Engineer: The target is a DUF3515 family protein from Frigoribacterium: MVPAADANSVECAQVTVHLPDSIGETETRRETDAQATGAWGEPTTVLLRCGATEPGPTDLPCYTIQGVDWIVDSPENDPQSAILTTYGRSPAVEVIFSTTKLTGANVMEDLADAVGYLPTNGRACTSTEDLP

The starting nanobody, numbered sequentially rather than by an antibody scheme, is: QVQLVESGGGLVQPGGSLRLSCAASGFSIRNYLIGWYRQAPGKQRELVARFLLFLGADYADSVKGRFTISGDNAKNTVYLQMNSLKPEDTAVYYCNAKKNGPEGGPGPYYYWGQGTQVTVSS

Predicted structure:
């Protein structure tokens, strides 16, 4: 796993020390060989790296779970995986997970405490809850 | 051209079941938060169930354990299975698709269907 550009930040150290021992109650954390990373499952079902840059303007969906905003990418050429990137926090966390083993809610809920240590930068998901 | 088309409504006795369908065209449901809402005469439209296919499902307390939302990406269709129906479930049921976006990006997007009537009566 390749570390992200800001992997040695103090903020990513806080994320790393708070990563959960498991995701979805079934996917157990494993050792990694790169700074500010996480891996779960055997074979691996979740990969995390801290220190990424959030994407700029995009057509990808942006959703909030437990106070953390995420950009969600479900690529058509790999429908059995999804990519989550925190939004509105700098540095960002990027997560790749298997949609055949886990829901995004499993992943986002279990990671919310750890990624909540990342400082917010004033950006957020837009809302469509109200109708005109 | 974007459309959501509901079907499967009708008249059913209390305790019965119905399965609603919401067929989408002009966009793919995979990246949208899909919801079923209902509106009884003289009442406000209320959320019944919603899900994003890989994020999970969420239900109003009044329907938990009785209704199930599901989707089929290949058919671009979302379903609402309604079991143990009660007279208070009588309403027009609407399908809704929403996609929030990041600040500064395109969107947000949302679409509504025309609705399908569900009547639970003896």
């Amino acid at each position: 796993m390749v570390p992200a550009a800001d992997a040695n930040s103090v903020e990513c150290a806080q994320v790393t020390v708070h990563l959960p021992d498991s995701i979805g109650e079934t996917e157990t954390r494993r050792e990694t060989d790169a700074q500010a990373t996480g891996a779960w499952g055997e074979p691996t079902t979740v990969l995390l790296r801290c220190g990424a840059t959030e994407p700029g303007p995009t057509d990808l969906p942006c959703y909030t779970i437990q106070g953390v905003d995420w950009i969600v990418d479900s690529p058509e050429n790999d429908p059995q995986s999804a990519i989550l990137t925190t939004y509105g926090r700098s540095p960002a966390v990027e997560v790749i997970f298997s949609t055949t083993k886990l829901t995004g809610a499993n992943v986002m809920e279990d990671l919310a405490d750890a990624v909540g240590y990342l400082p917010t930068n004033g950006r957020a998901c837009t809302s469509t809850e109200d109708l005109p | 051209q974007v459309q959501l088309v509901e079907s499967g409504g009708g008249l059913v006795q209390p305790g019965g079941s119905l399965r609603l369908s919401c067929a989408a065209s002009g966009f793919s449901i995979r990246n949208y938060l899909i919801g079923w809402y209902r509106q009884a005469p003289g009442k406000q439209r209320e959320l019944v169930a919603r899900f994003l296919l890989f994020l999970g499902a969420d239900y109003a307390d009044s329907v938990k354990g009785r209704f199930t939302i599901s989707g089929d990406n290949a058919k671009n269709t979302v379903y609402l299975q309604m079991n143990s129906l009660k007279p208070e479930d009588t309403a027009v049921y609407y399908c809704n698709a929403k996609k929030n976006g990041p600040e500064g990006g395109p969107g947000p997007y949302y679409y509504w269907g025309q609705g399908t009537q569900v009547t639970v009566s003896s």

Analyst: All structures and outcomes here are computed predictions, untested by experiment.

Engineer: What does p.Asn100Lys + p.Glu103Tyr do in the binder's CDR3?

Analyst: Asn100 hydrogen-bonds to target Cys62 and Thr126, and the Glu103 backbone to target Tyr87 and Ala124. The pair is predicted to be strongly damaging. No reliable binding pose emerges, so contacts cannot show which change is responsible.

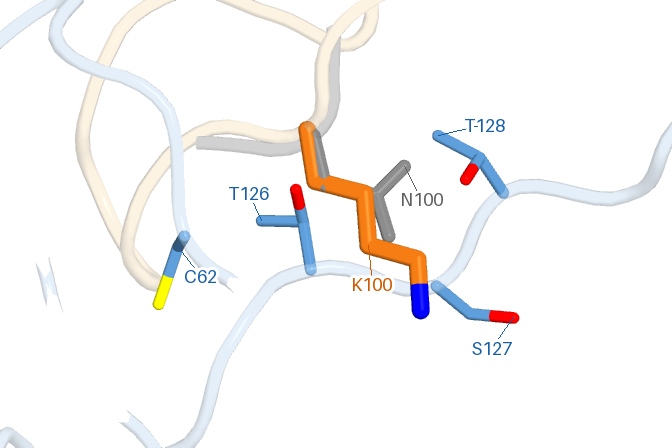
Binder p.Asn100Lys is shown with the old side chain gray, the new one orange, and target Cys62, Thr126, Ser127 and Thr128 blue. Dashes in these pictures mark polar contacts in a single prediction; the discussion ignores those that don't recur across predictions.

Engineer: And p.Leu52Tyr + p.Asn100His + p.Glu103Trp + p.Gly105Tyr?

Analyst: Alongside those same hydrogen-bonding positions, CDR2's Leu52 rests on target Tyr63, and Gly105 grazes target Pro57 and Thr58. This is predicted to be severely damaging. The binder has no dependable placement, perhaps because four added rings crowd the interface.

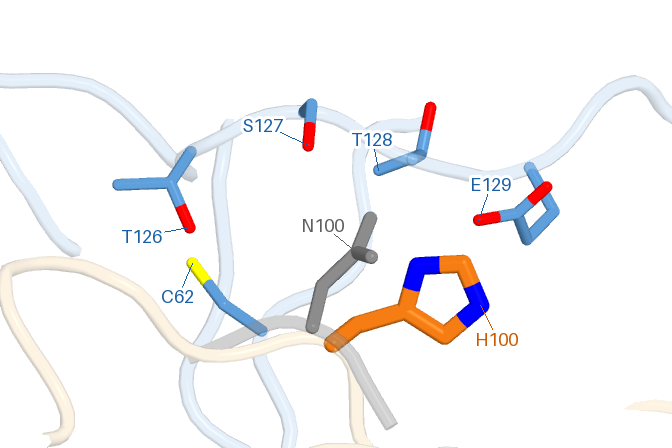
Binder p.Asn100His appears beside target Cys62 and Thr126 through Glu129.

Engineer: What about p.Glu103Asp + p.Pro108Phe?

Analyst: Glu103 bonds through its backbone, while Pro108 lies against target Thr128. The variant is predicted to be tolerated, without improving on the start, which remains the working design. Asp103 keeps the backbone bonds and adds a salt bridge to target Arg123, but Phe108 only skims target Thr126. Gain and loss may cancel.

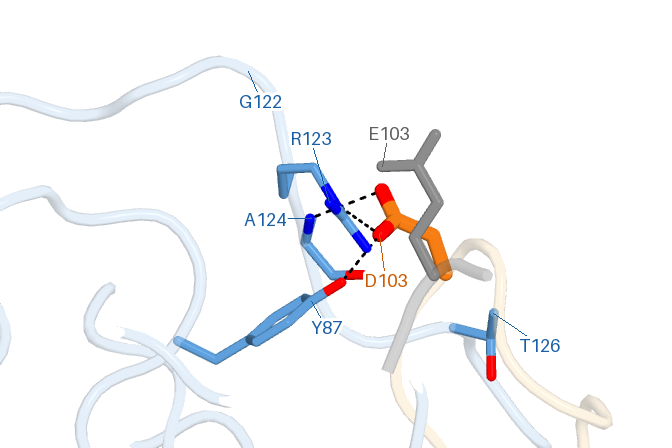
Binder p.Glu103Asp is shown with target Tyr87, Arg123 and Ala124.

Engineer: How does p.Leu52Ile + p.Pro102Arg + p.Gly105Ile + p.Tyr109Phe fare?

Analyst: Leu52 and Gly105 sit as before, Pro102 nestles among target Thr58, Cys62, Ile71 and Tyr87, and Tyr109 hydrogen-bonds to target Asp59. The combination is predicted to be damaging, and its pose is uncertain. Arginine may fit proline's compact site poorly, and phenylalanine lacks tyrosine's hydrogen-bonding hydroxyl.

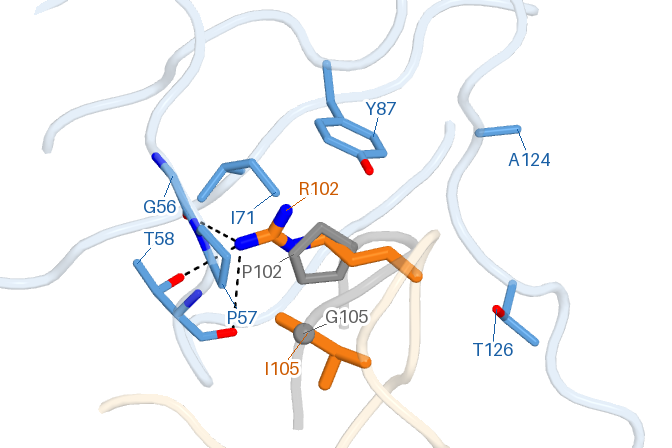
Binder p.Pro102Arg + p.Gly105Ile appears near target Pro57, Thr58, Ile71 and Tyr87.

Engineer: What happens with p.Lys99Ile + p.Pro108Tyr?

Analyst: Lys99 forms a salt bridge with target Asp59 and leans on target Pro61; Pro108 meets target Thr128. Replacing both is predicted to be highly damaging. No convincing pose remains, plausibly because isoleucine cannot pair with the aspartate.

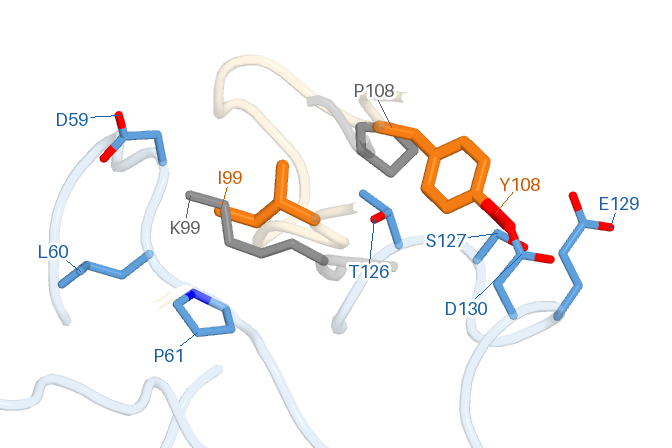
Binder p.Lys99Ile + p.Pro108Tyr is drawn with target Asp59, Pro61 and Thr126.

Engineer: And p.Leu33Ile + p.Lys99Arg + p.Glu103Ala + p.Pro106Leu?

Analyst: Besides the bonds from Lys99 and Glu103, this involves CDR1's Leu33, against target Tyr63, and Pro106, against target Thr58 and Asp59. It is predicted to be strongly damaging, leaving the pose unresolved. Keeping a positive charge at binder position 99 is not enough in this combination.

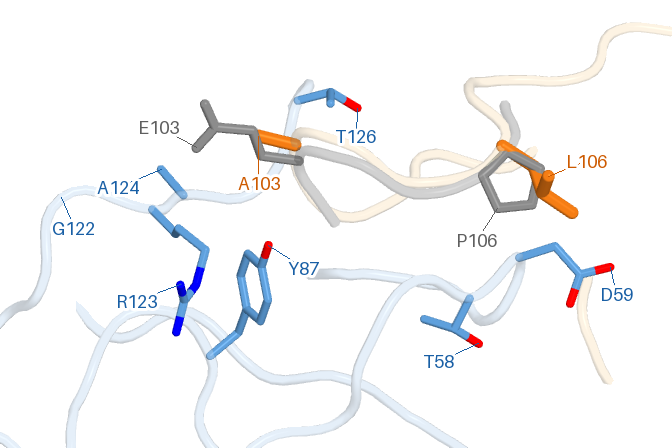
Binder p.Glu103Ala + p.Pro106Leu appears with target Thr58, Asp59, Tyr87 and Ala124.

Engineer: What of p.Arg30Trp + p.Leu33Met + p.Lys99Asn + p.Pro102Trp?

Analyst: Arg30 contacts target Ser74 and Glu76; the others meet target Tyr63, Asp59 and the Ile71 site, respectively. The set is predicted to be severely damaging. There is no trustworthy pose, though losing lysine's charge and replacing proline with bulky tryptophan are plausible causes.

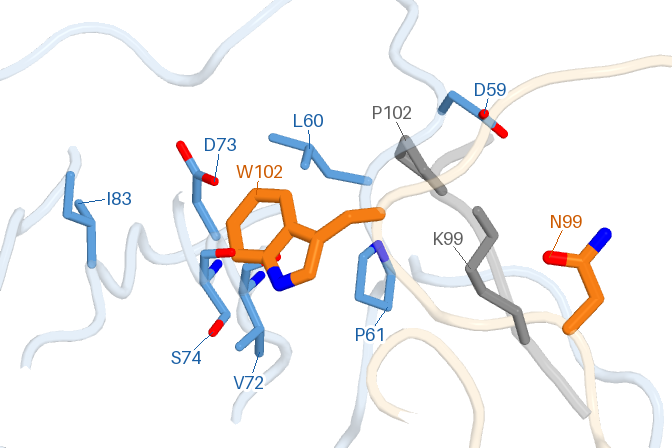
Binder p.Pro102Trp + p.Lys99Asn is overlaid on the working design's pose, with target Asp59, Pro61, Val72 and Asp73.

Engineer: How about p.Asn31Tyr + p.Tyr32Phe + p.Leu55Phe + p.Asn100Gln?

Analyst: Asn31 touches target Pro61, Tyr32 grazes target Tyr63, Leu55 lies against target Tyr63, Gly104 and Met108, and Asn100 bonds to target Cys62 and Thr126. This variant is predicted to be strongly advantageous and becomes the working design.

Tyr31 spreads over target Leu60 and Pro61 and hydrogen-bonds to Asp73 and, through its backbone, Tyr63. Phe55 covers target Gly104, Ala105, Met108 and Leu131. Gln100 keeps the backbone bond to target Cys62 and reaches Ser127, while Phe32 makes no stable contact. Larger rings and a longer neutral amide probably fill the interface better, though no single change can be credited.

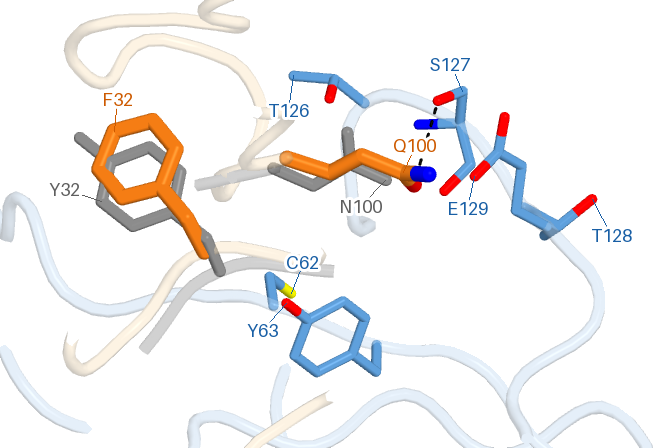
Binder p.Asn100Gln + p.Tyr32Phe is shown with target Cys62, Tyr63 and Ser127.

Engineer: From there, what does p.Phe55Ile + p.Gly56Tyr + p.Asp58Tyr + p.Pro108Ser do?

Analyst: Phe55 spans the patch just described. Asp58 touches target Pro132, Gly56 brushes it, and Pro108 now brushes target Thr126. The changes are predicted to be damaging. Tyr56 reaches target Leu131 and Pro132, and Ser108 bonds to target Thr126, but Ile55 loses target Met108 and Leu131. Losing that ring may outweigh the additions.

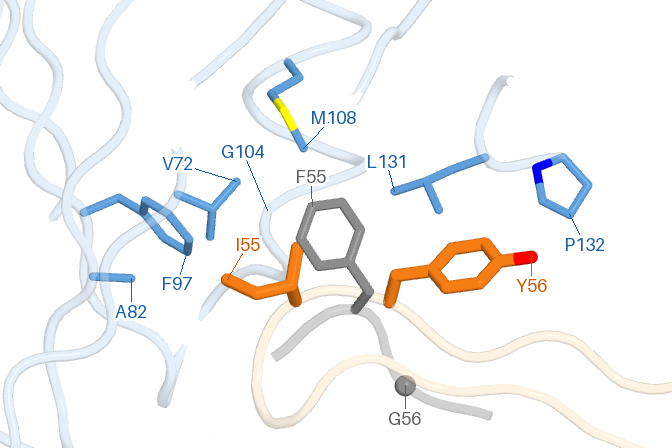
Binder p.Phe55Ile + p.Gly56Tyr appears with target Val72, Gly104, Met108, Leu131 and Pro132.

Engineer: And p.Arg30Lys + p.Asp58Val + p.Glu103Met + p.Pro106Asn?

Analyst: In order, the old residues contact target Ser74, Pro132, Ala124, and Thr58 with Asp59. The variant is predicted to be highly damaging. Lys30 and Met103 preserve their predecessors' bonds and Asn106 bonds to target Asp59, but Val58 disengages. Binder Arg50, Leu52 and Phe55 also lose contacts with the target's C-terminal tail, which may explain the decline.

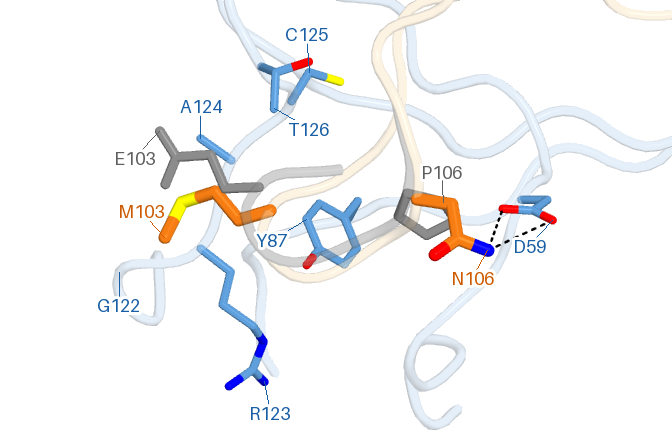
Binder p.Glu103Met + p.Pro106Asn is drawn with target Asp59, Tyr87, Arg123 and Ala124.

Engineer: What about p.Ser28Thr + p.Tyr110Asp?

Analyst: Neither old residue consistently touches the target in the working design. The pair is predicted to be advantageous, and both changes carry forward. The new residues make no lasting contact either. Binder Phe55 and Lys99 gain packing against target Tyr63 and Asp59, respectively, while binder Lys98 loses a salt bridge to target Glu129. These shifts do not clearly explain the gain.

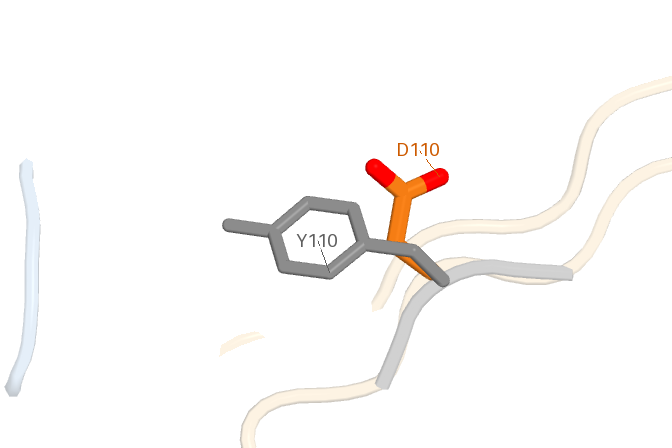
Binder p.Tyr110Asp is shown with no target residue close enough to draw.

Engineer: How does p.Leu33Thr + p.Pro108Gly compare?

Analyst: Leu33 now rests on target Glu129 and Pro132, while Pro108 skims target Thr126. Changing them is predicted to be damaging. Thr33 merely grazes target Tyr63, and Gly108 has no regular partner. Threonine may be too short to support the target's tail, and glycine may loosen CDR3.

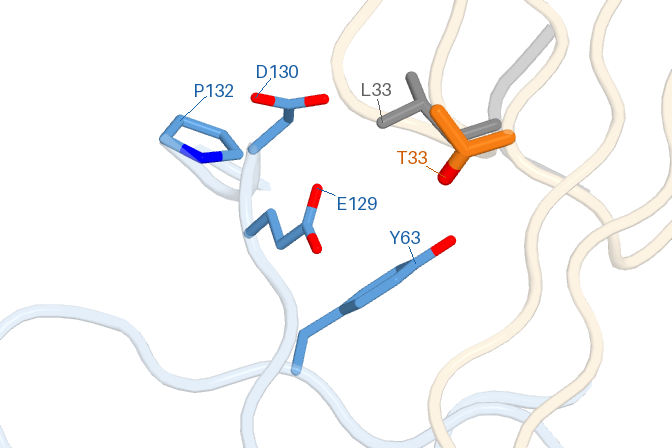
Binder p.Leu33Thr appears with target Tyr63, Glu129, Asp130 and Pro132.

Engineer: And p.Leu33Thr + p.Gly105Pro?

Analyst: Leu33 meets the tail, and Gly105 lightly touches target Pro57 and Thr58. This pairing is predicted to be strongly damaging. Thr33 again gives up the tail, and Pro105 makes no stable contact. Proline might also restrict a bend that glycine allows.

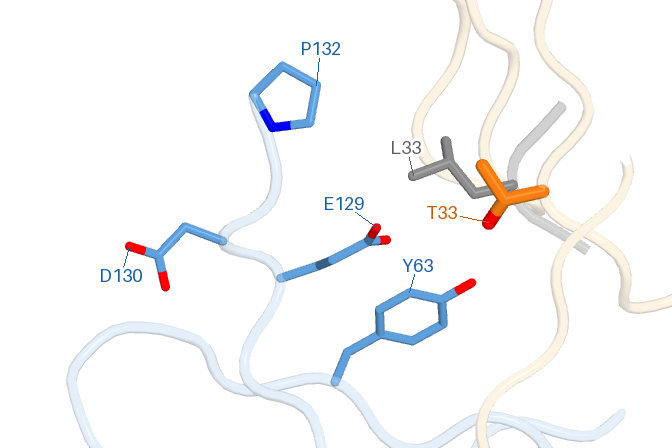
Target Tyr63, Glu129, Asp130 and Pro132 are drawn around binder p.Leu33Thr.

Engineer: What follows from p.Tyr31Arg + p.Phe54Ile + p.Ala57Arg + p.Gly101Pro?

Analyst: Tyr31 covers target Leu60, Pro61 and Asp73; Phe54 covers target Val72, Ser74, Ala82 and Thr99. Ala57 brushes target Pro132, and Gly101 bonds to target Thr126. The set is predicted to be damaging. Arg31 forms a salt bridge with target Asp73 but leaves Pro61, Ile54 meets target Val72 and Phe97, and Arg57 finds no steady partner. Pro101 loses the bond to the target's Thr126 backbone, probably because proline has no amide hydrogen.

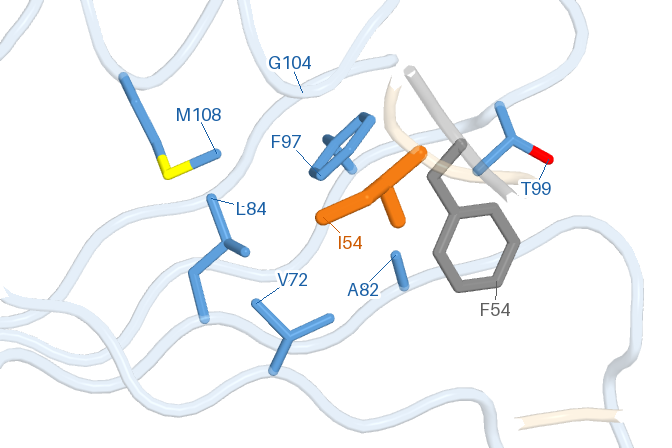
Binder p.Phe54Ile is shown with target Val72, Ala82, Phe97 and Thr99.

Engineer: What about p.Tyr31Met + p.Phe54Glu + p.Asp58Thr + p.Lys99Phe?

Analyst: Both rings sit as just described, Asp58 touches target Pro132, and Lys99 pairs with target Asp59. The result is predicted to be severely damaging. Met31 still packs but loses the hydrogen bond to target Asp73, Glu54 only bonds to target Ser74, Thr58 disengages, and Phe99 retains only target Pro61. Losing the salt bridge and putting charge on a largely nonpolar patch are likely costs.

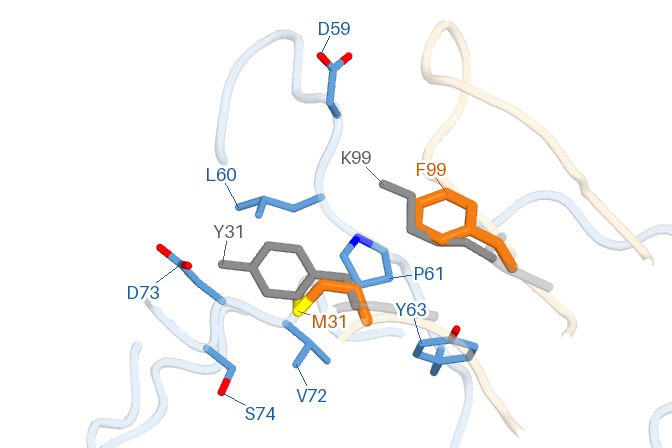
Binder p.Tyr31Met + p.Lys99Phe appears with target Asp59, Pro61, Tyr63 and Asp73.

Engineer: And p.Arg30Thr + p.Leu52Arg + p.Phe54Val + p.Pro102His?

Analyst: Arg30 now grazes target Ser74, Leu52 bridges target Tyr63 and Pro132, Phe54 covers the target's Val72 patch, and Pro102 occupies its Ile71 site. The variant is predicted to be highly damaging. Thr30 sits free, Arg52 keeps leucine's partners, and Val54 still meets target Val72. His102 gains hydrogen bonds but loses target Ile71. Polar groups at binder positions 52 and 102 may not repay the cost of shedding water.

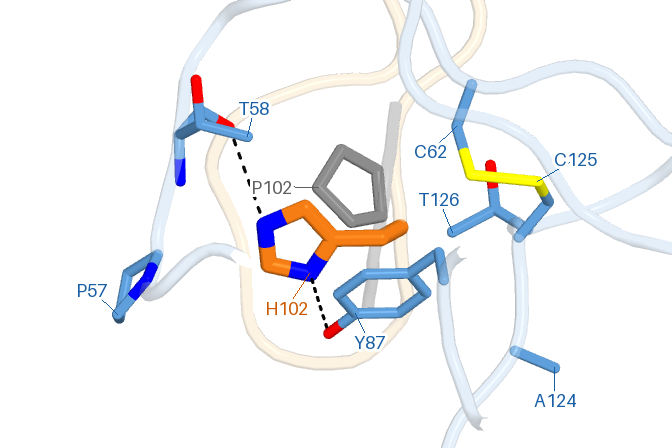
Binder p.Pro102His is drawn with target Pro57, Thr58, Cys62 and Tyr87.

Engineer: How does p.Leu33Thr + p.Gly56Phe fare?

Analyst: Leu33 lies against target Glu129 and Pro132, and Gly56 skims the latter. Together the changes are predicted to be strongly damaging. Thr33 hydrogen-bonds to target Tyr63, Phe56 makes no lasting contact, and binder Arg50 loses target Asp130. A poorer hold on the tail is again plausible.

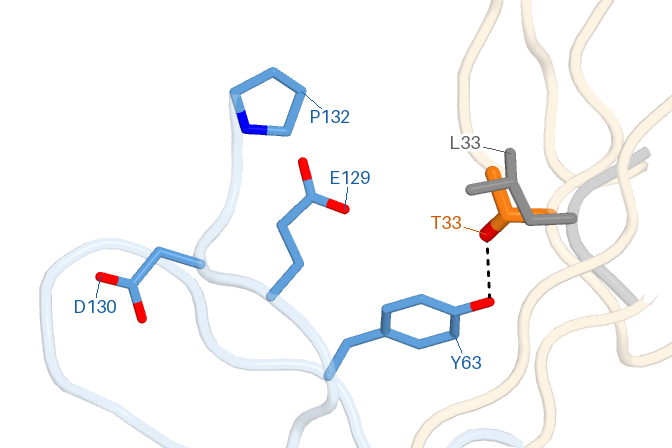
Binder p.Leu33Thr is shown beside target Tyr63, Glu129, Asp130 and Pro132.

Engineer: And p.Gly56Phe + p.Ala57Thr?

Analyst: Both old residues only brush target Pro132. The pair is predicted to be damaging. Phe56 reaches target Leu131 and Pro132, while Thr57 has no stable partner. Binder Leu33 loses target Glu129 and Pro132, suggesting that the new ring displaces existing packing.

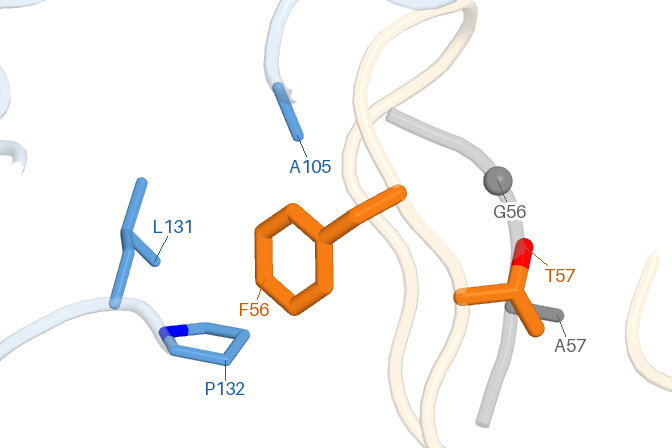
Binder p.Gly56Phe + p.Ala57Thr appears with target Ala105, Leu131 and Pro132.

Engineer: Which design is best overall?

Analyst: The one carrying p.Ser28Thr + p.Asn31Tyr + p.Tyr32Phe + p.Leu55Phe + p.Asn100Gln + p.Tyr110Asp is predicted to be far better than the start, with moderate confidence in its interface: QVQLVESGGGLVQPGGSLRLSCAASGFTIRYFLIGWYRQAPGKQRELVARFLLFFGADYADSVKGRFTISGDNAKNTVYLQMNSLKPEDTAVYYCNAKKQGPEGGPGPYDYWGQGTQVTVSS

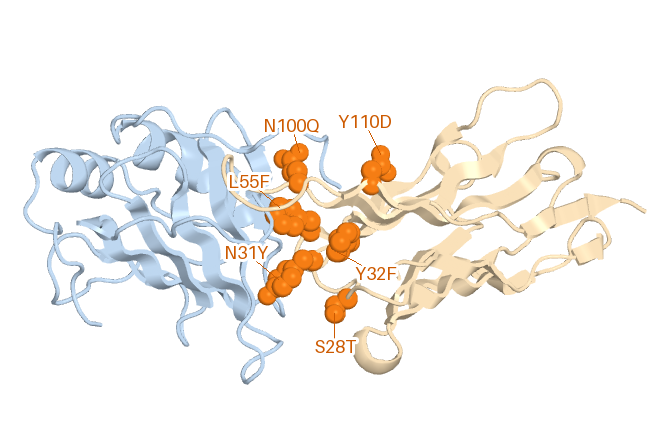
The whole complex shows the target in pale blue and the binder in pale orange, with side chains that differ from the start as orange spheres.

Engineer: What does this target want from a binder?

Analyst: In CDR3, the predictions favor positive Lys99 and hydrogen-bonding Tyr109 at target Asp59, neutral Gln100 reaching target Cys62 and Ser127, Gly101 bonding to target Thr126, and compact Pro102 against target Ile71 and Tyr87. Binder position 103 bonds largely through its backbone and accepts either acidic residue.

Elsewhere they favor aromatic rings: Tyr31 between target Pro61 and Asp73, Phe54 on target Val72, and Phe55 on target Met108 and Leu131. Binder Leu33, Arg50, Leu52 and Asp58 hold the target's tail, with the leucines supplying nonpolar packing. Binder Thr28 and Asp110 are favored together for unclear reasons.

Because changes always come in groups, each preference is an inference. On the binder, the predictions argue against replacing Lys99, Pro102 or Phe54, shortening Leu33 to threonine, or adding a ring at Gly56, even where new contacts appear.